The target was a VapC family toxin from a type II toxin-antitoxin system of Brevundimonas, and the binder was a nanobody.

Target sequence: MFYLDASIIVASVIREARTADVQDWWEAQRSDITFSAWTLTESISALSLRLRNGSITAAEKQNAVGFIRRIPNSYQRVPISEAHFLTAMRYTDQHELGLRAGDALHVAIAADFQHVVVTLDKKMADAANRLGVQVLLL

Starting nanobody: QVQLVEYGGGSVQAGGYLRLSCVASGSISSFDFMGWYRQAPGKERELVASITSDGSTDYADSVKGRFTISRDNAKNTVYLQMNSLKPEDTAVYYCAAYRLGRMASPYWGQGTQVTVSS

The site was largely helical, with adjoining loops and strands. In the starting model, CDR1 and CDR2 lay against the target's F67, R70, P72 and Y75, while CDR3 ran past its S12 to R15, Q23 and W26. Numbering is sequential along each chain, not by an antibody scheme. All structures, and all calls on whether binding rose, fell or held, were computed rather than measured. Each round mutated the reference, meaning the best design so far.

## Round 1: position 104

A104→P was evaluated for its effect on binding, and the prediction was strongly unfavorable. The alanine had lain against the target's I14 and R15, its backbone hydrogen bonded to S12 and R15. The variant could not be placed reliably. Proline has no amide hydrogen and restricts the backbone, so it may have distorted this closely fitted stretch of CDR3.

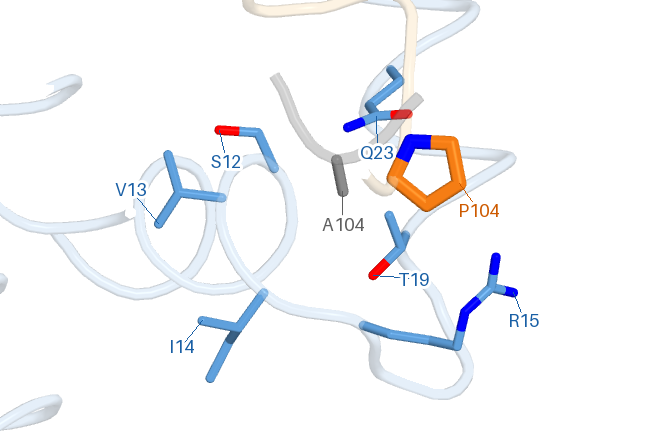
A104→P near target S12, I14 and R15, with the old side chain gray, the new one orange and target residues blue. In every panel, a dashed line is a polar contact in that particular model; the text counts only contacts that most of the models share.

## Round 2: positions 52 and 101

Once T52→R and G101→A were introduced, the nanobody was predicted to bind far more weakly. T52 had rested on the target's R70, and G101 had only grazed its S12, Q23 and W26. No dependable model of the complex emerged. An arginine beside R70 could bring crowding and charge repulsion, but the two mutations were not separated.

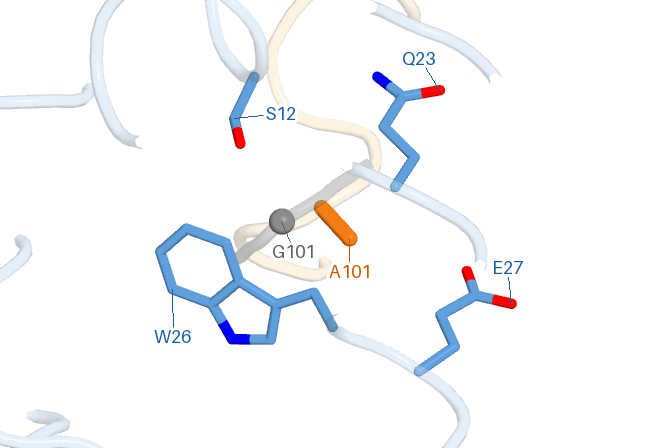
G101→A near target S12, Q23 and W26.

## Round 3: positions 102 and 103

For R102→K with M103→I, predicted binding was higher. The lysine lay along the target's Q23 and E27, giving up the arginine's salt bridge to D24 and hydrogen bond to the Q23 backbone. The isoleucine kept methionine's backbone bond to target S12 and its contacts with V13 and F67. Elsewhere, binder L100 gained a backbone bond to S12, and binder D32 lost its salt bridge to R30.

A stiffer, branched side chain may suit that hydrophobic patch, though neither mutation could be credited alone. Both entered the reference.

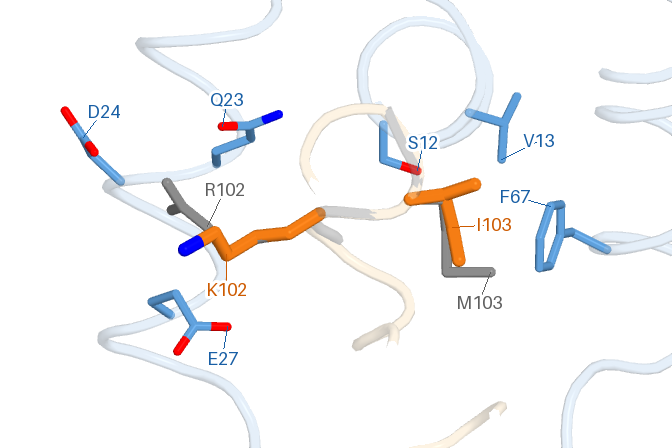
R102→K and M103→I with target S12, V13, Q23, D24, E27 and F67.

## Round 4: position 98

Given Y98→V, the model expected greatly diminished binding. Valine still touched the target's F67, but presumably covered less of it than the tyrosine ring had. The neighborhood also shifted: binder D32, L100 and A104 lost hydrogen bonds to target Y75, S12 and R15, respectively, while D32 and L100 picked up R30. The ring may therefore have helped position the loops.

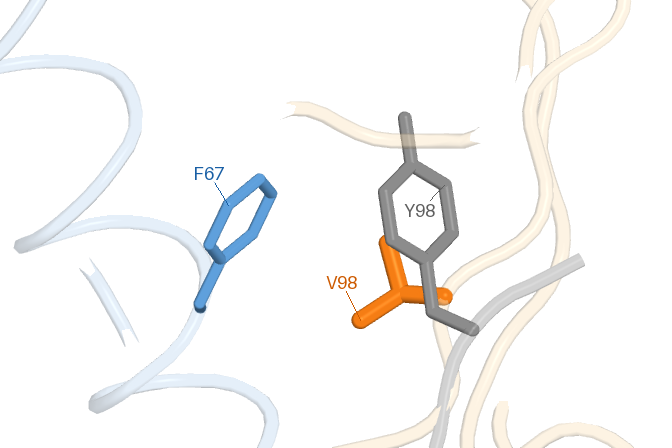
Y98→V beside target F67.

## Round 5: position 52

With T52→S, predicted binding improved over the reference. Threonine had pressed on the target's R70, whereas serine hardly reached it. Binder S56 now lay against R70 and framework L47 against target N63, although binder R99 lost its salt bridge to E27. Removing the methyl group probably let CDR2 settle more comfortably around the arginine. The serine was carried forward.

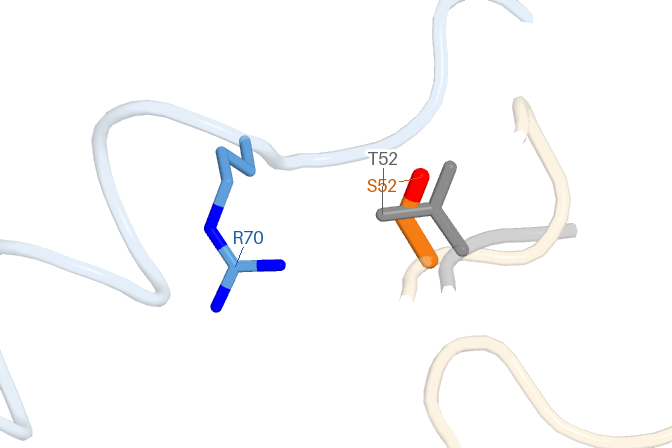
T52→S beside target R70.

## Round 6: positions 56 and 99

After S56→P and R99→W, computed binding was essentially unchanged. Proline preserved the serine's backbone bond and side-chain contact with target R70, to which binder S50 and S52 added hydrogen bonds. R99 had been without a lasting partner, and the tryptophan leaned on target R30. These extra contacts brought no clear benefit, and neither mutation was kept.

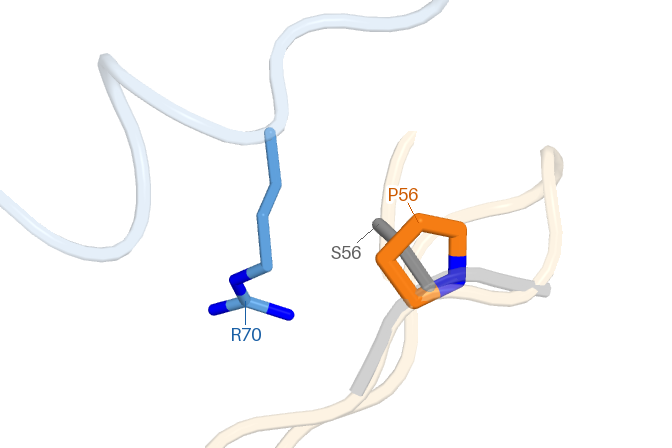
S56→P beside target R70.

## Round 7: positions 53 and 100

The prediction for S53→F with L100→Y was strongly unfavorable. S53 had brushed the target's P72, and phenylalanine found no stable partner. Tyrosine retained leucine's contacts with target W26, I71 and Y75, added F67 and P72, and moved its backbone bond from S12 to R30.

Despite new polar contacts elsewhere, binder D32 came away from Y75 and binder F33 from P72. The larger side chain at 100 may have displaced CDR1, though S53→F could also have contributed.

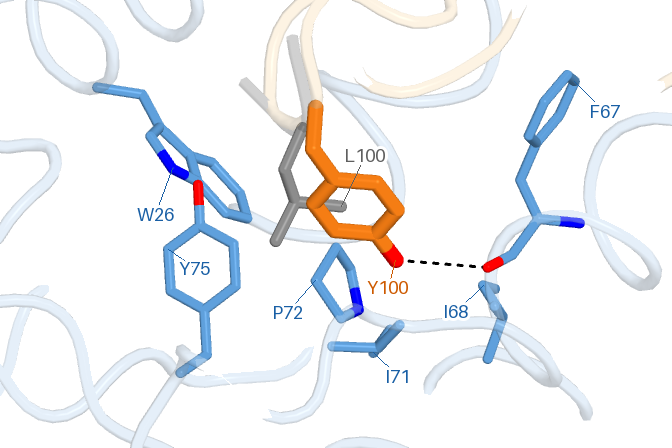
L100→Y among target W26, F67, I71, P72 and Y75.

## Round 8: positions 99 and 101

With R99→W and G101→L in place, the nanobody became a tighter binder in the prediction. Where glycine had offered no side chain, leucine reached the target's helical W25 and W26 and its strand residues L4 and I33. W99, replacing the unengaged arginine, settled on W26, as did binder K102. Binder Y107 gained a hydrogen bond to E27, while L100 let go of S12 and W26.

Burying leucine in this hydrophobic pocket was a plausible source of the gain, especially as R99→W had appeared in a neutral pair, but the two may have cooperated. Both joined the reference.

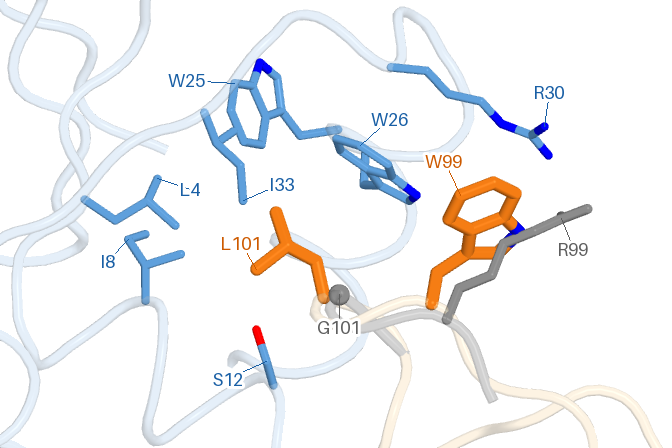
R99→W and G101→L with target L4, W25, W26, R30 and I33.

## Round 9: positions 98 and 107

For Y98→D with Y107→W, expected binding was much lower. The tyrosines had contacted the target's F67 and E27, respectively, and the variant had no trustworthy placement. Aspartate would put a charge against a hydrophobic ring, and tryptophan lacks the hydroxyl that likely bonded to E27. Either could have mattered, although the first echoed the result with Y98→V.

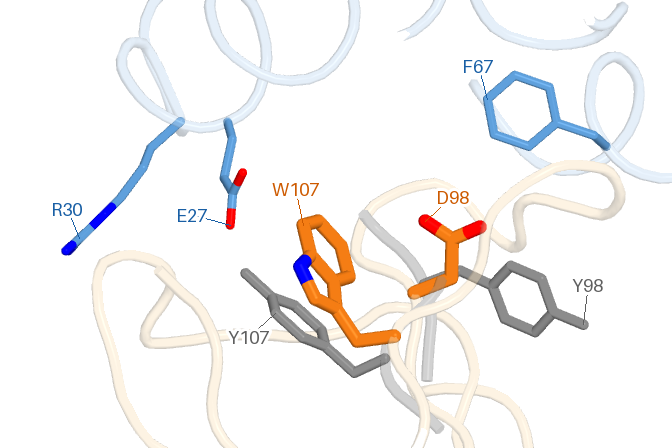
Y98→D and Y107→W near target F67, E27 and R30.

## Round 10: positions 99 and 101

Given W99→K and L101→F, the model expected diminished binding. Lysine barely maintained the tryptophan's contact with target W26. Phenylalanine occupied leucine's pocket and also reached target I8, but binder K102 lost W26 and E27, and binder S105 lost its bond to R15. Poorer coverage of W26, or a bulkier ring nudging the loop, could explain the decline.

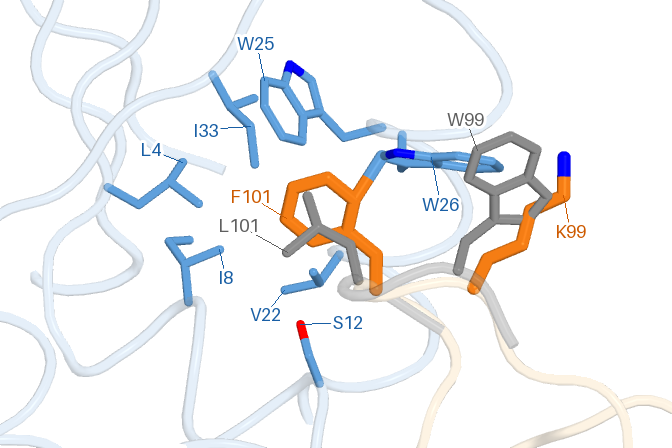
W99→K and L101→F with target L4, I8, W25, W26 and I33.

## Round 11: positions 54 and 105

With D54→Y and S105→Q, predicted binding deteriorated sharply. D54 had touched the target's P72 and hydrogen bonded to the N73 backbone, while S105 had bonded to R15 and Q23. The variant gave no reliable complex. Both replacements were larger and may have spoiled short-range polar fits, though their shares were unknown.

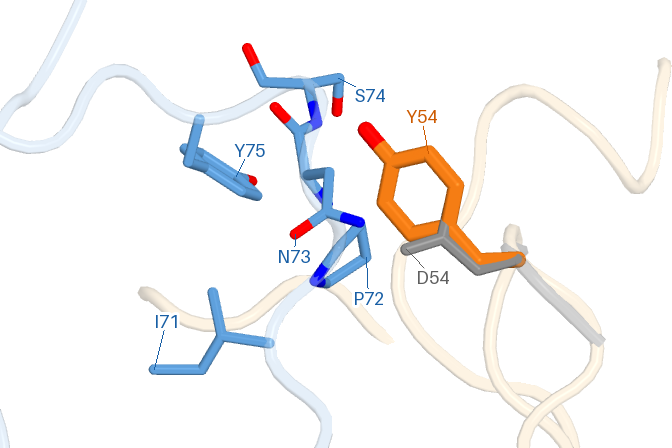
D54→Y near target P72 and N73, with the variant laid onto the earlier design's pose.

## Round 12: positions 33 and 103

After F33→W and I103→L, computed binding fell far below the reference. Tryptophan kept phenylalanine's contacts with target F67, R70 and P72, adding I71 and a bond to the R70 backbone. Leucine reproduced isoleucine's contacts with S12, V13 and F67. However, binder D54 lost P72 and binder S56 lost its backbone bond to R70. The larger ring may have pushed CDR2 aside, though an effect of the leucine could not be excluded.

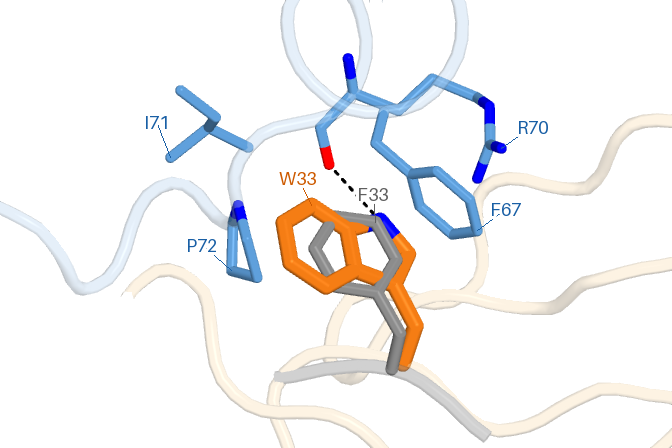
F33→W among target F67, R70, I71 and P72.

## Round 13: position 56

S56→Q was assessed alone, and the computed call was neutral. Glutamine lay against the target's R70 and kept the backbone hydrogen bond, just as serine had. A main-chain interaction would explain why the side chain mattered so little. The reference kept its serine.

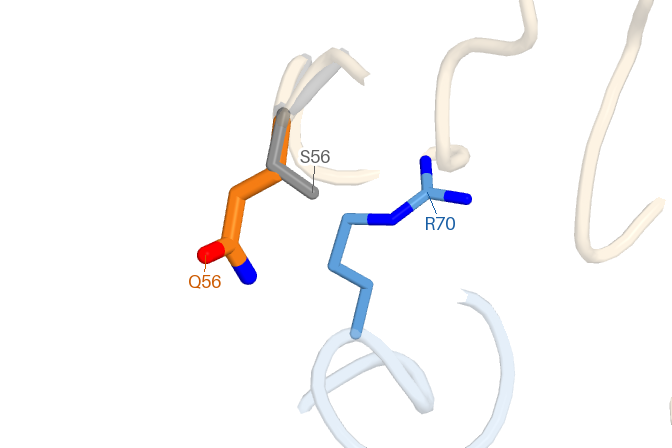
S56→Q beside target R70.

## Round 14: positions 99 and 104

Once W99→S and A104→L were introduced, the nanobody was expected to bind far more weakly, and its position on the target became uncertain. Serine removed the ring that had covered target W26. Leucine added bulk where alanine had touched I14 and made backbone bonds to S12 and R15. This round alone could not apportion the loss.

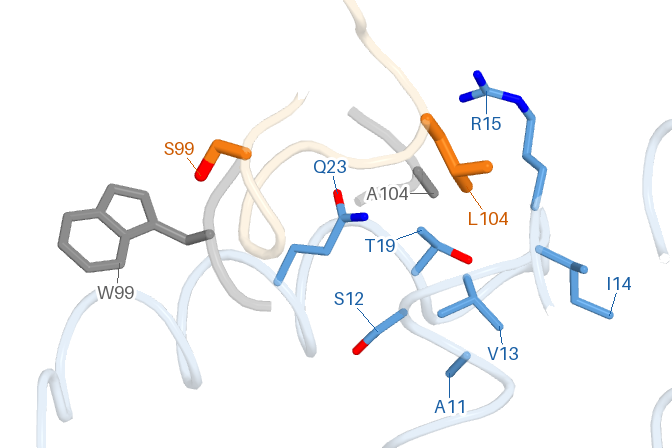
W99→S and A104→L, with target S12, V13, I14 and R15 drawn.

## Round 15: positions 56 and 104

For S56→I with A104→L, predicted binding was steady. Isoleucine retained serine's contacts with target R70. Leucine spread over target S12 through R15 but lacked alanine's backbone bonds. Binder I103 also lost S12 and V13, and F33 lost P72, while S50 gained a backbone bond to R70.

Broader hydrophobic contact may have offset those losses. Leucine's tolerance here pointed to W99→S as the likelier problem in the previous round. Neither mutation was kept.

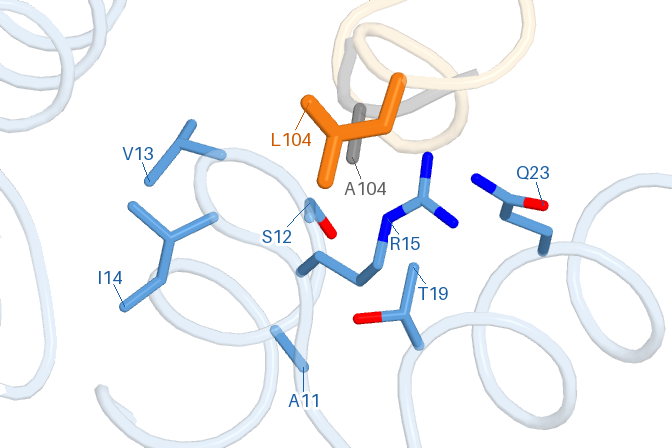
A104→L alongside target S12, V13, I14 and R15.

## The resulting design

The best design came from round 8 and carried T52→S, R99→W, G101→L, R102→K and M103→I. Its interface was modelled with confidence, and its predicted binding was far better than the starting nanobody's.

Final sequence: QVQLVEYGGGSVQAGGYLRLSCVASGSISSFDFMGWYRQAPGKERELVASISSDGSTDYADSVKGRFTISRDNAKNTVYLQMNSLKPEDTAVYYCAAYWLLKIASPYWGQGTQVTVSS

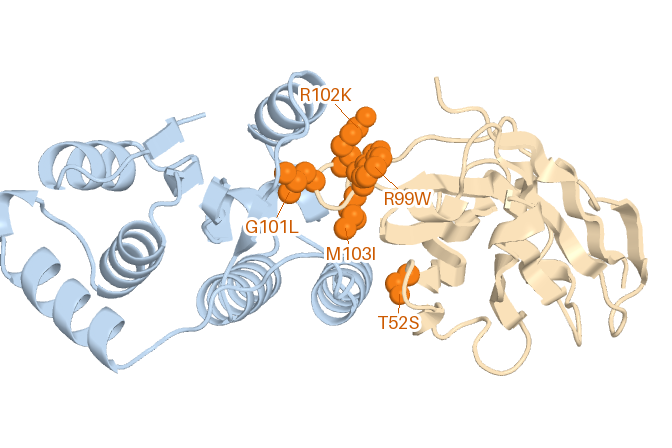
The whole final complex, with the target pale blue, the binder pale orange and side chains that differ from the start as orange spheres.

The predictions favored hydrophobic coverage from CDR3: leucine at 101 in the target's L4, W25, W26 and I33 pocket, tryptophan at 99 on W26, and tyrosine at 98 and isoleucine at 103 against F67. Around these, the preferred design had binder K102 and Y107 pairing with target E27, and the backbone at 103 and 104 bonding to S12. Near target R70 and P72, a small serine at binder position 52 was favored, with F33, D54 and L100 retained, while position 56 accepted varied side chains.

The predictions argued against proline at 104 and against losing the ring at 98. Less certainly, because these mutations came in pairs, they disfavored arginine at 52, lysine or serine at 99, and larger side chains at 33, 53, 54, 100 and 105. Added bulk looked most useful where it filled an open pocket, and least useful where neighboring residues lost their hold on the target.